An exposed tyrosine stood out among the isoleucines and valines lining the β-strands of this site on holo-[acyl-carrier-protein] synthase, from an unclassified gammaproteobacterium. The binder was a 76-residue miniprotein. All structures and outcomes described here were predicted by computation, and none was checked at the bench.

Target sequence: MIVGIGVDIVQVSRVEHLIDKWGEKFALRILSDEELSSFSGNKIQTNFLSKQFAAKEAVSKALGTGLKGIRLSEISVLRDKKGKPFVKFSGRAAVEALVVGAKYVHVSIADERDYAIAYVIIDK

Starting binder: QYYPVELVVEATKKAVKKAYKEGNKDIRKAKIYVPYYADDYESESEGEEWKSEVKSKLKKFFKENGYPPKEIDFSQ

Here is the predicted structure of the unmutated complex.
């Protein structure tokens, strides 16, 4: 049974502005430790952060909570060996996932030149 | 500065098709959350026109496939 379907679109220029203003602090606020370790030794990339931001927003929508009481860093969007995105929850986000009975989280991420796009289906 | 109607509609169609493909086809009980940023519009009526157009295109898609969702929610 579907818990929810979330769609989110992030304008890349808005993320670029946040990176220009806050630098690494922006990435540290939105990425989990596990996500940050995948960027160890690399420069912050606007396109990657835009995709992560869109994916995390779409997950929070599909949970039915939005980001109310949830930090973006509590929703980890990771990649398997084939590059397929998958999600891990921590902290409050994990509690909310349990409350709604989220068993499967299906994530699709695409980017257009000006936008990062994510859509998420959460199943019980 | 704002999401083109076509971009939002196509992304939402893909999400619904993915739900269908994954074997969980009962979107009639689902809420579908679609992005909306009020700041992108100079007036409330422009924002409502945009929402109306997105809803119209999605309702056509759902009618063609026989599975209207419980709700389409416009949120950030």

At the start, binder Lys31 and Tyr33 paired through backbone hydrogen bonds with the target strand carrying Ile5 and Val7. The binder's first helix lay across target Ile9, Tyr115, Ile117, Tyr119 and Ile121. Each step mutated the template, meaning the best design so far, and its mutations were carried forward only if they improved on it.

## Step 1: A15L

A15L, in the first helix, was strongly disfavored by the calculation. Binder Ala15 had rested against target Tyr119, and with leucine there the binder could not be placed reliably. The helix probably sat too close to the aromatic ring to admit a longer side chain.

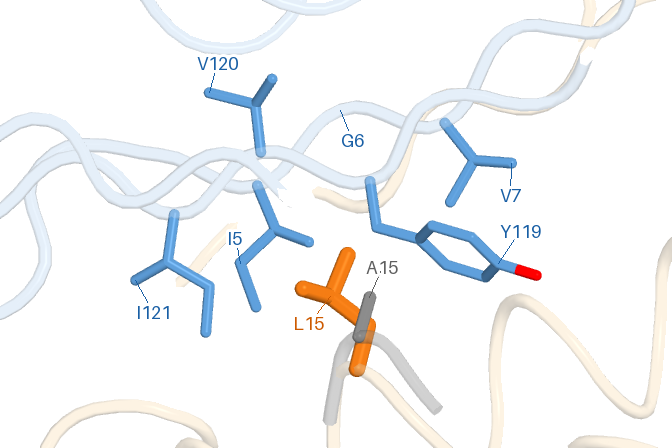
A15L beside target Val7, Tyr119 and Ile121, with the old side chain gray, the new one orange and target residues blue. These views use one predicted model apiece and draw its polar contacts as dashes; the text goes by what most predictions agree on, which may be fewer bonds.

## Step 2: T12L and N24F

With T12L and N24F, computed binding went down. Binder Thr12 had grazed target Val7 from the helix, while Asn24 in the following loop lay against target Met1 and Ile2. Both replacements were larger and more hydrophobic, but no dependable complex emerged to show which was responsible.

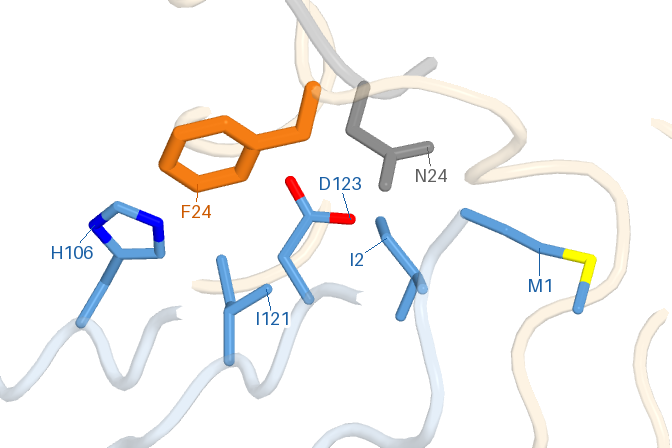
N24F near target Met1, Ile2 and His106.

## Step 3: Q1S and Q76N

The terminal mutations Q1S and Q76N underperformed in silico. Binder Gln1 had only brushed target Gln11 and Arg14, as had binder Gln76 with target Glu57 and Lys61. The variant's placement was uncertain, a result these marginal contacts did not explain.

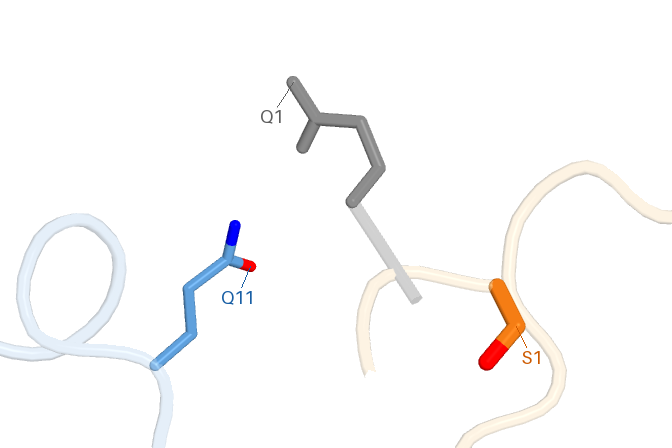
Q1S near target Gln11, overlaid on the template's pose.

## Step 4: V8W and Y37K

V8W with Y37K was expected to reduce affinity greatly. Binder Val8 had contacted target Ile9 from the helix, and loop residue Tyr37 had skimmed target Asp8, Ile9 and Arg14. No clear binding mode remained. Tryptophan may have crowded the helix face, although its effect was not separated from that of the lysine.

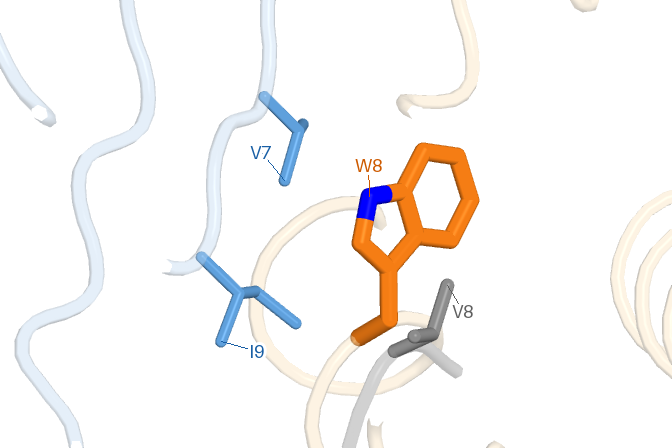
V8W beside target Val7 and Ile9.

## Step 5: K18Q and Y33F

The pair K18Q and Y33F was computed to be unfavorable. Binder Gln18 kept contact with target Tyr119 and Ile121 but exchanged packing against His106 for a hydrogen bond to Ser108. Binder Phe33 preserved the strand pairing and the contacts with target Lys61 and Gly64. Elsewhere, binder Ser75 lost its backbone hydrogen bond to target Lys61, so the losses may have outweighed the new bond.

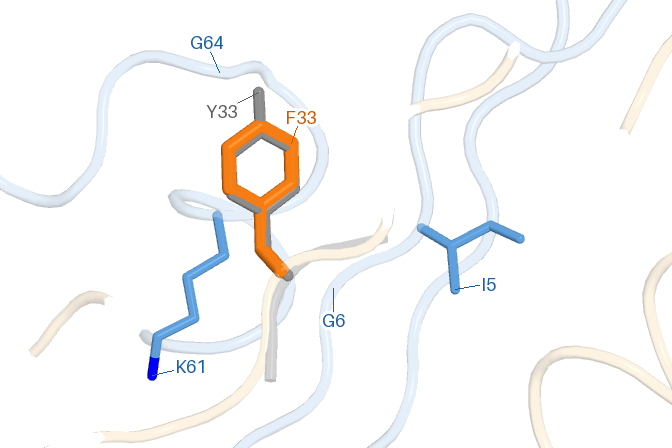
Y33F among target Ile5, Lys61 and Gly64.

## Step 6: E22I

E22I outperformed the template in silico. At the end of the binder's first helix, Glu22 had scarcely reached target His106, whereas isoleucine settled against both His106 and Ile121. Binder Ala19 and Ile27 also gained contacts with target Ile5 and Ile2, respectively. Covering this largely nonpolar patch apparently outweighed the loss of the salt bridge between binder Asp40 and target Arg14. E22I was carried forward.

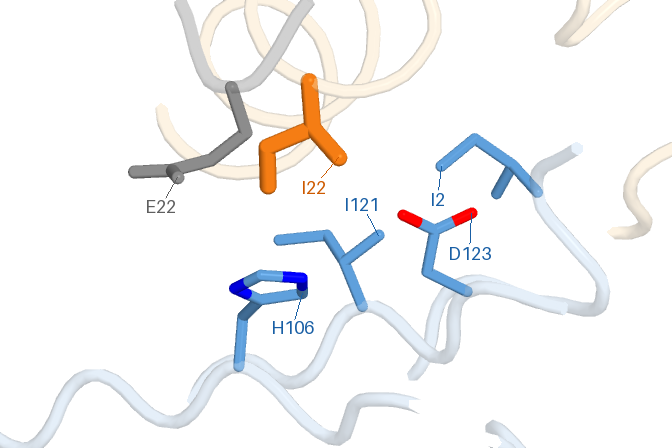
E22I with target Ile2, His106, Ile121 and Asp123.

## Step 7: P4L

Computed binding fell sharply with P4L. Pro4, in the binder's opening loop, had leaned on target Tyr115, and the leucine variant found no well-defined position. Proline restricts the backbone, so it may have held this loop in shape in a way leucine could not.

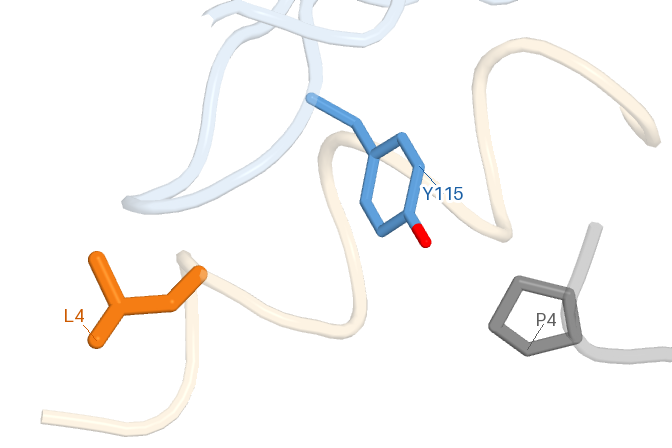
P4L beside target Tyr115, superimposed on the template's pose.

## Step 8: D26H and A30E

Together, D26H and A30E were computed to be highly unfavorable. Binder Asp26 had made no lasting target contact, but Ala30, on the pairing strand, had sat against target Ile2. The complex could no longer be modelled with confidence. A charge forced into that hydrophobic spot was a plausible cause, though A30E was not tried alone.

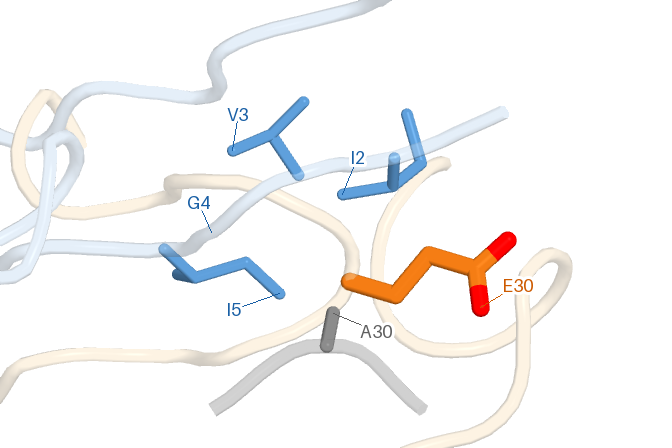
A30E near target Ile2, Val3 and Ile5, overlaid on the template's pose.

## Step 9: A11V and S75V

A11V with S75V was strongly favored by the calculation. Binder Ala11 had fallen just short of packing against target Val7, Ile117 and Tyr119; valine nestled among Val7, Ile9 and Ile117, probably filling a gap beneath the helix. On the binder's second strand, Val75 turned a faint contact with target Lys61 into firm packing. Neither mutation could be credited alone, and both joined E22I in the template.

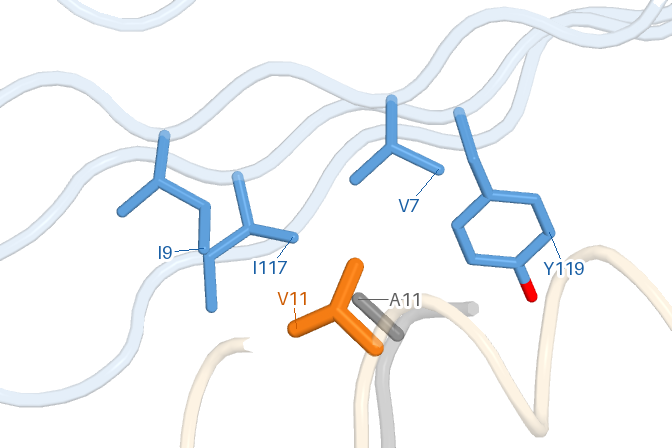
A11V among target Val7, Ile9, Ile117 and Tyr119.

## Step 10: V8F and V11Y

The combination of V8F and V11Y underperformed badly in silico. Binder Phe8 lay against target Val7 and Ile9. Binder Tyr11 left those residues and extended toward target Ala110, Ala118 and Tyr119, hydrogen bonding to Ser108 and the Ile109 backbone. Binder Pro35 also lost target Val7. Despite the added contacts, the rings may have disturbed the close fit of helix and strand.

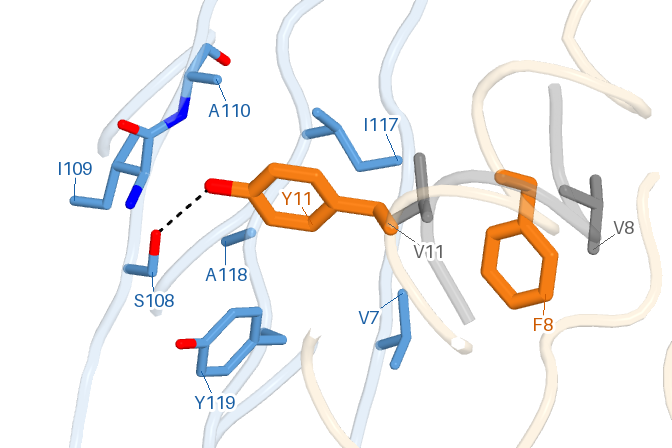
V11Y and V8F with target Val7, Ser108, Ile109, Ile117 and Tyr119.

## Step 11: L7E and V11E

L7E and V11E sent computed binding steeply down. Binder Leu7 had covered target Ile9 and Tyr115, whereas Glu7 sat near the like charge of target Glu112. Binder Glu11 lay among target Val7, Ile117, Ala118 and Tyr119, where stripping water from a carboxylate was probably costly. Binder Tyr3 also lost its hydrogen bond to the target Ile9 backbone.

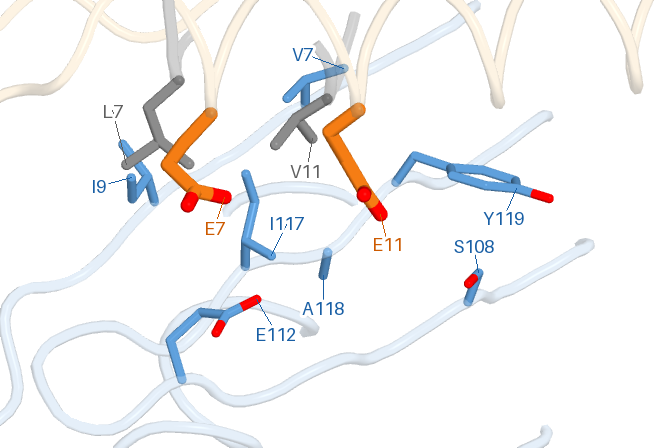
V11E and L7E with target Val7, Ile9, Glu112 and Ile117.

## Step 12: P4F and P35Y

P4F with P35Y was heavily disfavored by the calculation. In this template, binder Pro4 lightly touched target Tyr115, and Pro35 on the pairing strand met target Val7 and Ile9. The variant had no trustworthy placement. Added bulk and lost backbone rigidity were both possible reasons.

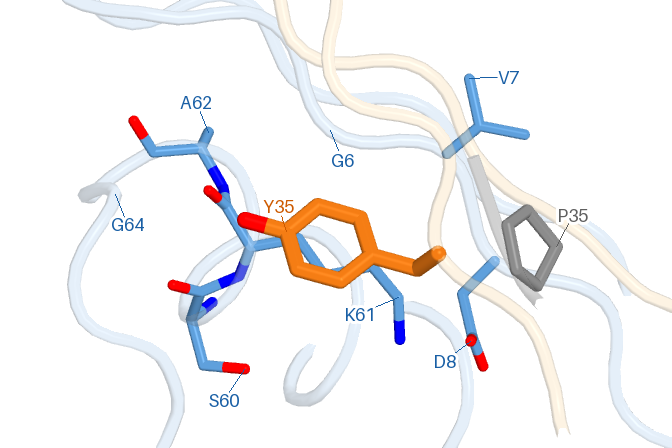
P35Y near target Val7, Asp8 and Lys61, superimposed on the template's pose.

## Step 13: I32Y and Y33A

I32Y and Y33A were expected to reduce affinity by a wide margin. Binder Ile32 had rested on target Ile5, while Tyr33 bonded to the target backbone and covered Lys61 and Gly64. The predicted arrangement became unreliable. Since alanine can form the same backbone bonds, the result suggested that strand pairing also needed well-fitting side chains.

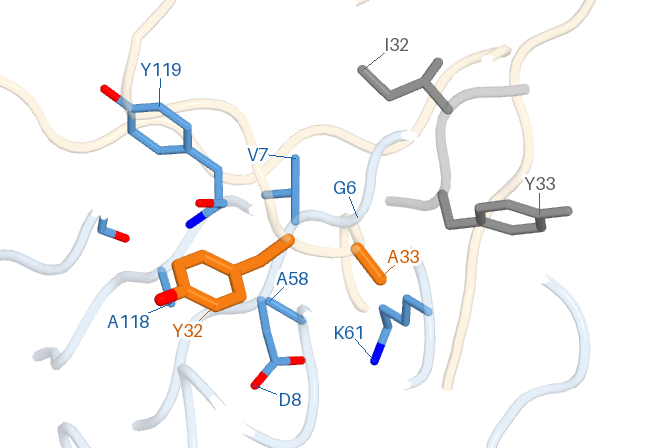
Y33A and I32Y near target Val7, Lys61 and Tyr119, overlaid on the template's pose.

## Step 14: K14E and P35V

Computed binding declined with K14E and P35V. Binder Glu14 still lay against target Tyr119. Binder Val35, which has the amide hydrogen that proline lacks, formed a backbone hydrogen bond with target Val7 and contacted Asp8, Ile9 and Lys61. Binder Ile27 lost target Ile5, but the contacts gave no clear explanation for the decline.

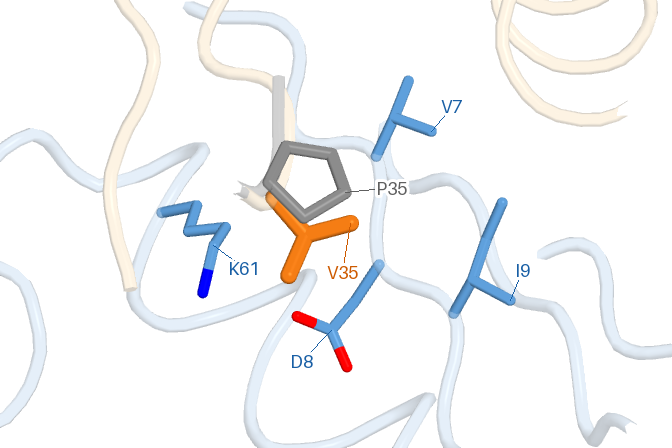
P35V with target Val7, Asp8, Ile9 and Lys61.

## Step 15: K14R

The conservative mutation K14R was disfavored by the calculation. Binder Arg14 retained the contact with target Tyr119 and added a salt bridge to Glu112, while binder Ile27 again lost target Ile5. Exposed salt bridges often contribute little because water competes for both charges, though that alone did not explain a drop.

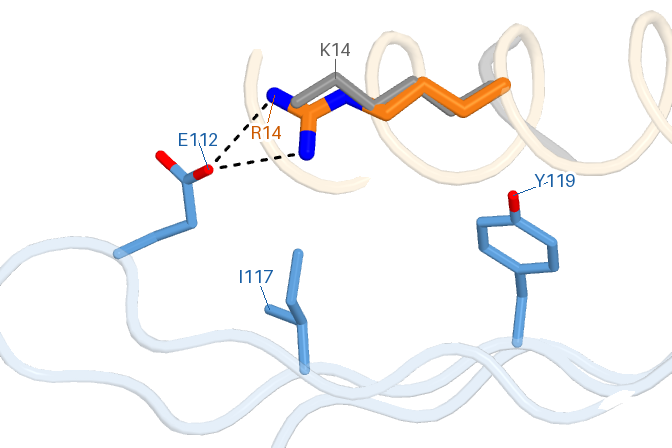
K14R beside target Glu112, Ile117 and Tyr119.

## Step 16: P4N and V75D

P4N plus V75D greatly underperformed the template in silico. Binder Val75 had lain along target Lys61, and although aspartate offered a complementary charge, no convincing complex formed. Binder Pro4, next to target Tyr115, was removed too. Every variant lacking that proline fared poorly, so the aspartate could not be singled out.

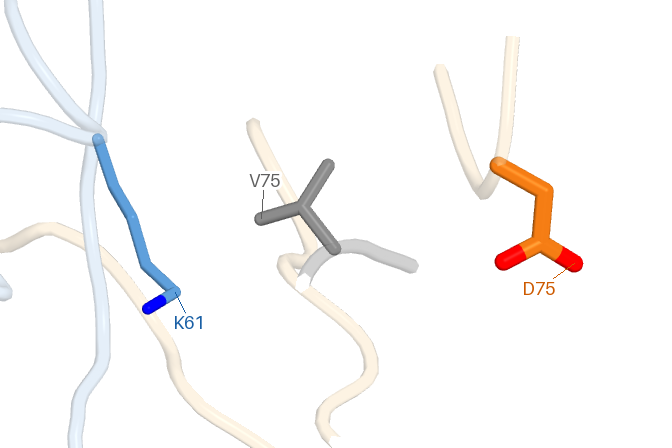
V75D beside target Lys61, superimposed on the template's pose.

## Step 17: Y3L and V34L

Y3L and V34L were expected to enhance affinity. Binder Leu3 kept the packing against target Ile9 and Tyr115 while giving up tyrosine's hydrogen bond to the Ile9 backbone. On the pairing strand, Leu34 engaged target Val7, which valine had hardly reached. Binder Ile22 and Ile27 also picked up target Ile2, although Ile27 left Ile5. Better nonpolar fit may have explained the joint gain, and both mutations entered the template.

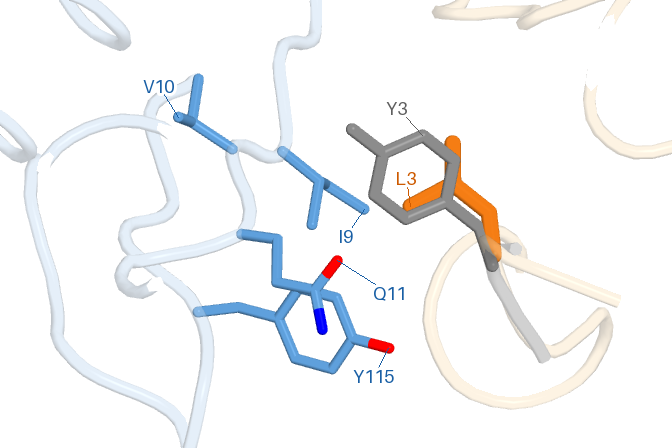
Y3L with target Ile9, Gln11 and Tyr115.

## Step 18: K29E and P69D

K29E with P69D left computed binding about level. Binder Glu29 touched target Met1 from its loop just as lysine had, and binder position 69 stayed clear of the interface. Binder Ala30 gained a backbone hydrogen bond with target Ile2 but lost Val3, and binder Lys14 lost target Tyr119. These shifts may have offset each other, and the template was kept.

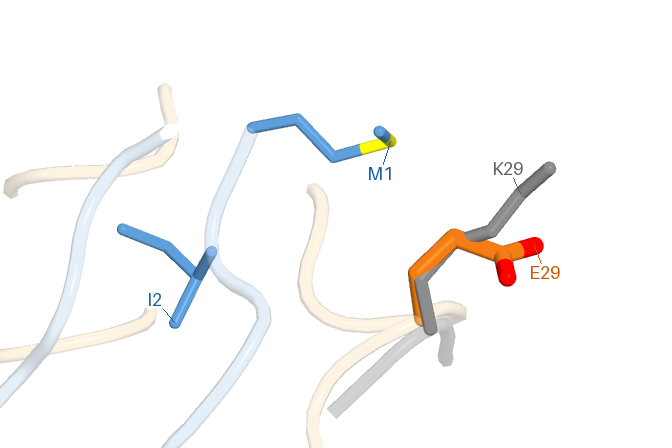
K29E beside target Met1 and Ile2.

## Step 19: K29E and Y37R

Paired with Y37R, K29E was computed to be roughly neutral. Binder Glu29 again contacted target Met1, and Arg37 brought a positive charge near target Arg14, which tyrosine had only grazed. New backbone hydrogen bonds from binder Ala30 and Lys31 to target Ile2 and Val3 may have balanced the repulsion. Neither mutation was retained.

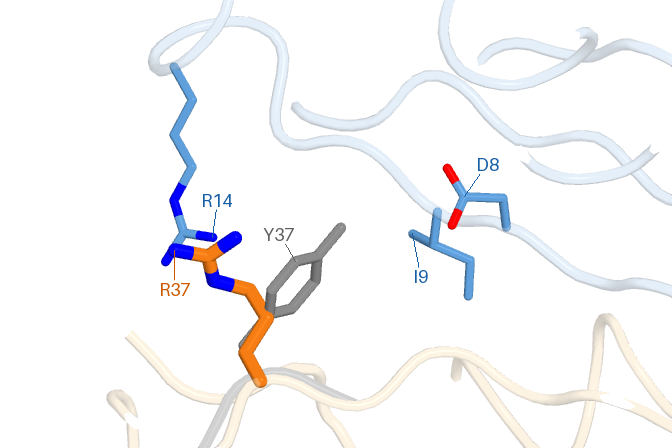
Y37R near target Asp8, Ile9 and Arg14.

## The resulting design

The best design came from step 17 and carried Y3L, A11V, E22I, V34L and S75V. It far outperformed the starting binder in silico, and its interface was predicted with confidence.

Final binder: QYLPVELVVEVTKKAVKKAYKIGNKDIRKAKIYLPYYADDYESESEGEEWKSEVKSKLKKFFKENGYPPKEIDFVQ

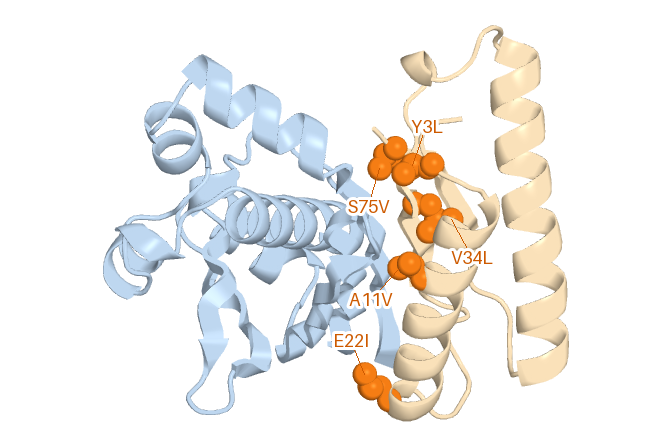
The final complex, with the target pale blue, the binder pale orange and side chains that differ from the start as orange spheres.

The predictions favored a binder that paired its strand with target Ile5 and Val7, through the backbone of positions 31 and 33, and covered the neighboring sheet with snug hydrophobic side chains. Along that binder strand, Ala30, Ile32, Leu34 and Pro35 followed the target from Ile2 to Ile9, while binder Tyr33 and Val75 met target Lys61. Binder Leu3 and Leu7 covered target Ile9 and Tyr115.

On the binder helix, the preferred size depended on position: a compact valine at 11 among target Val7, Ile9 and Ile117, a small alanine at 15 against Tyr119, and an isoleucine at 22 over His106 and Ile121. Binder lysines 14 and 18, lying along target Tyr119, were not bettered, and proline was preferred at binder position 4.

The calculation disfavored variants with bulky residues at binder positions 8, 11, 15, 32 or 35, or with glutamate at 7, 11 or 30, although most of these came in paired mutations. It tolerated charge changes at binder loop positions 29 and 69. Extra hydrogen bonds or salt bridges did not by themselves improve predicted binding, whereas every favored step placed medium-sized aliphatic side chains against the target.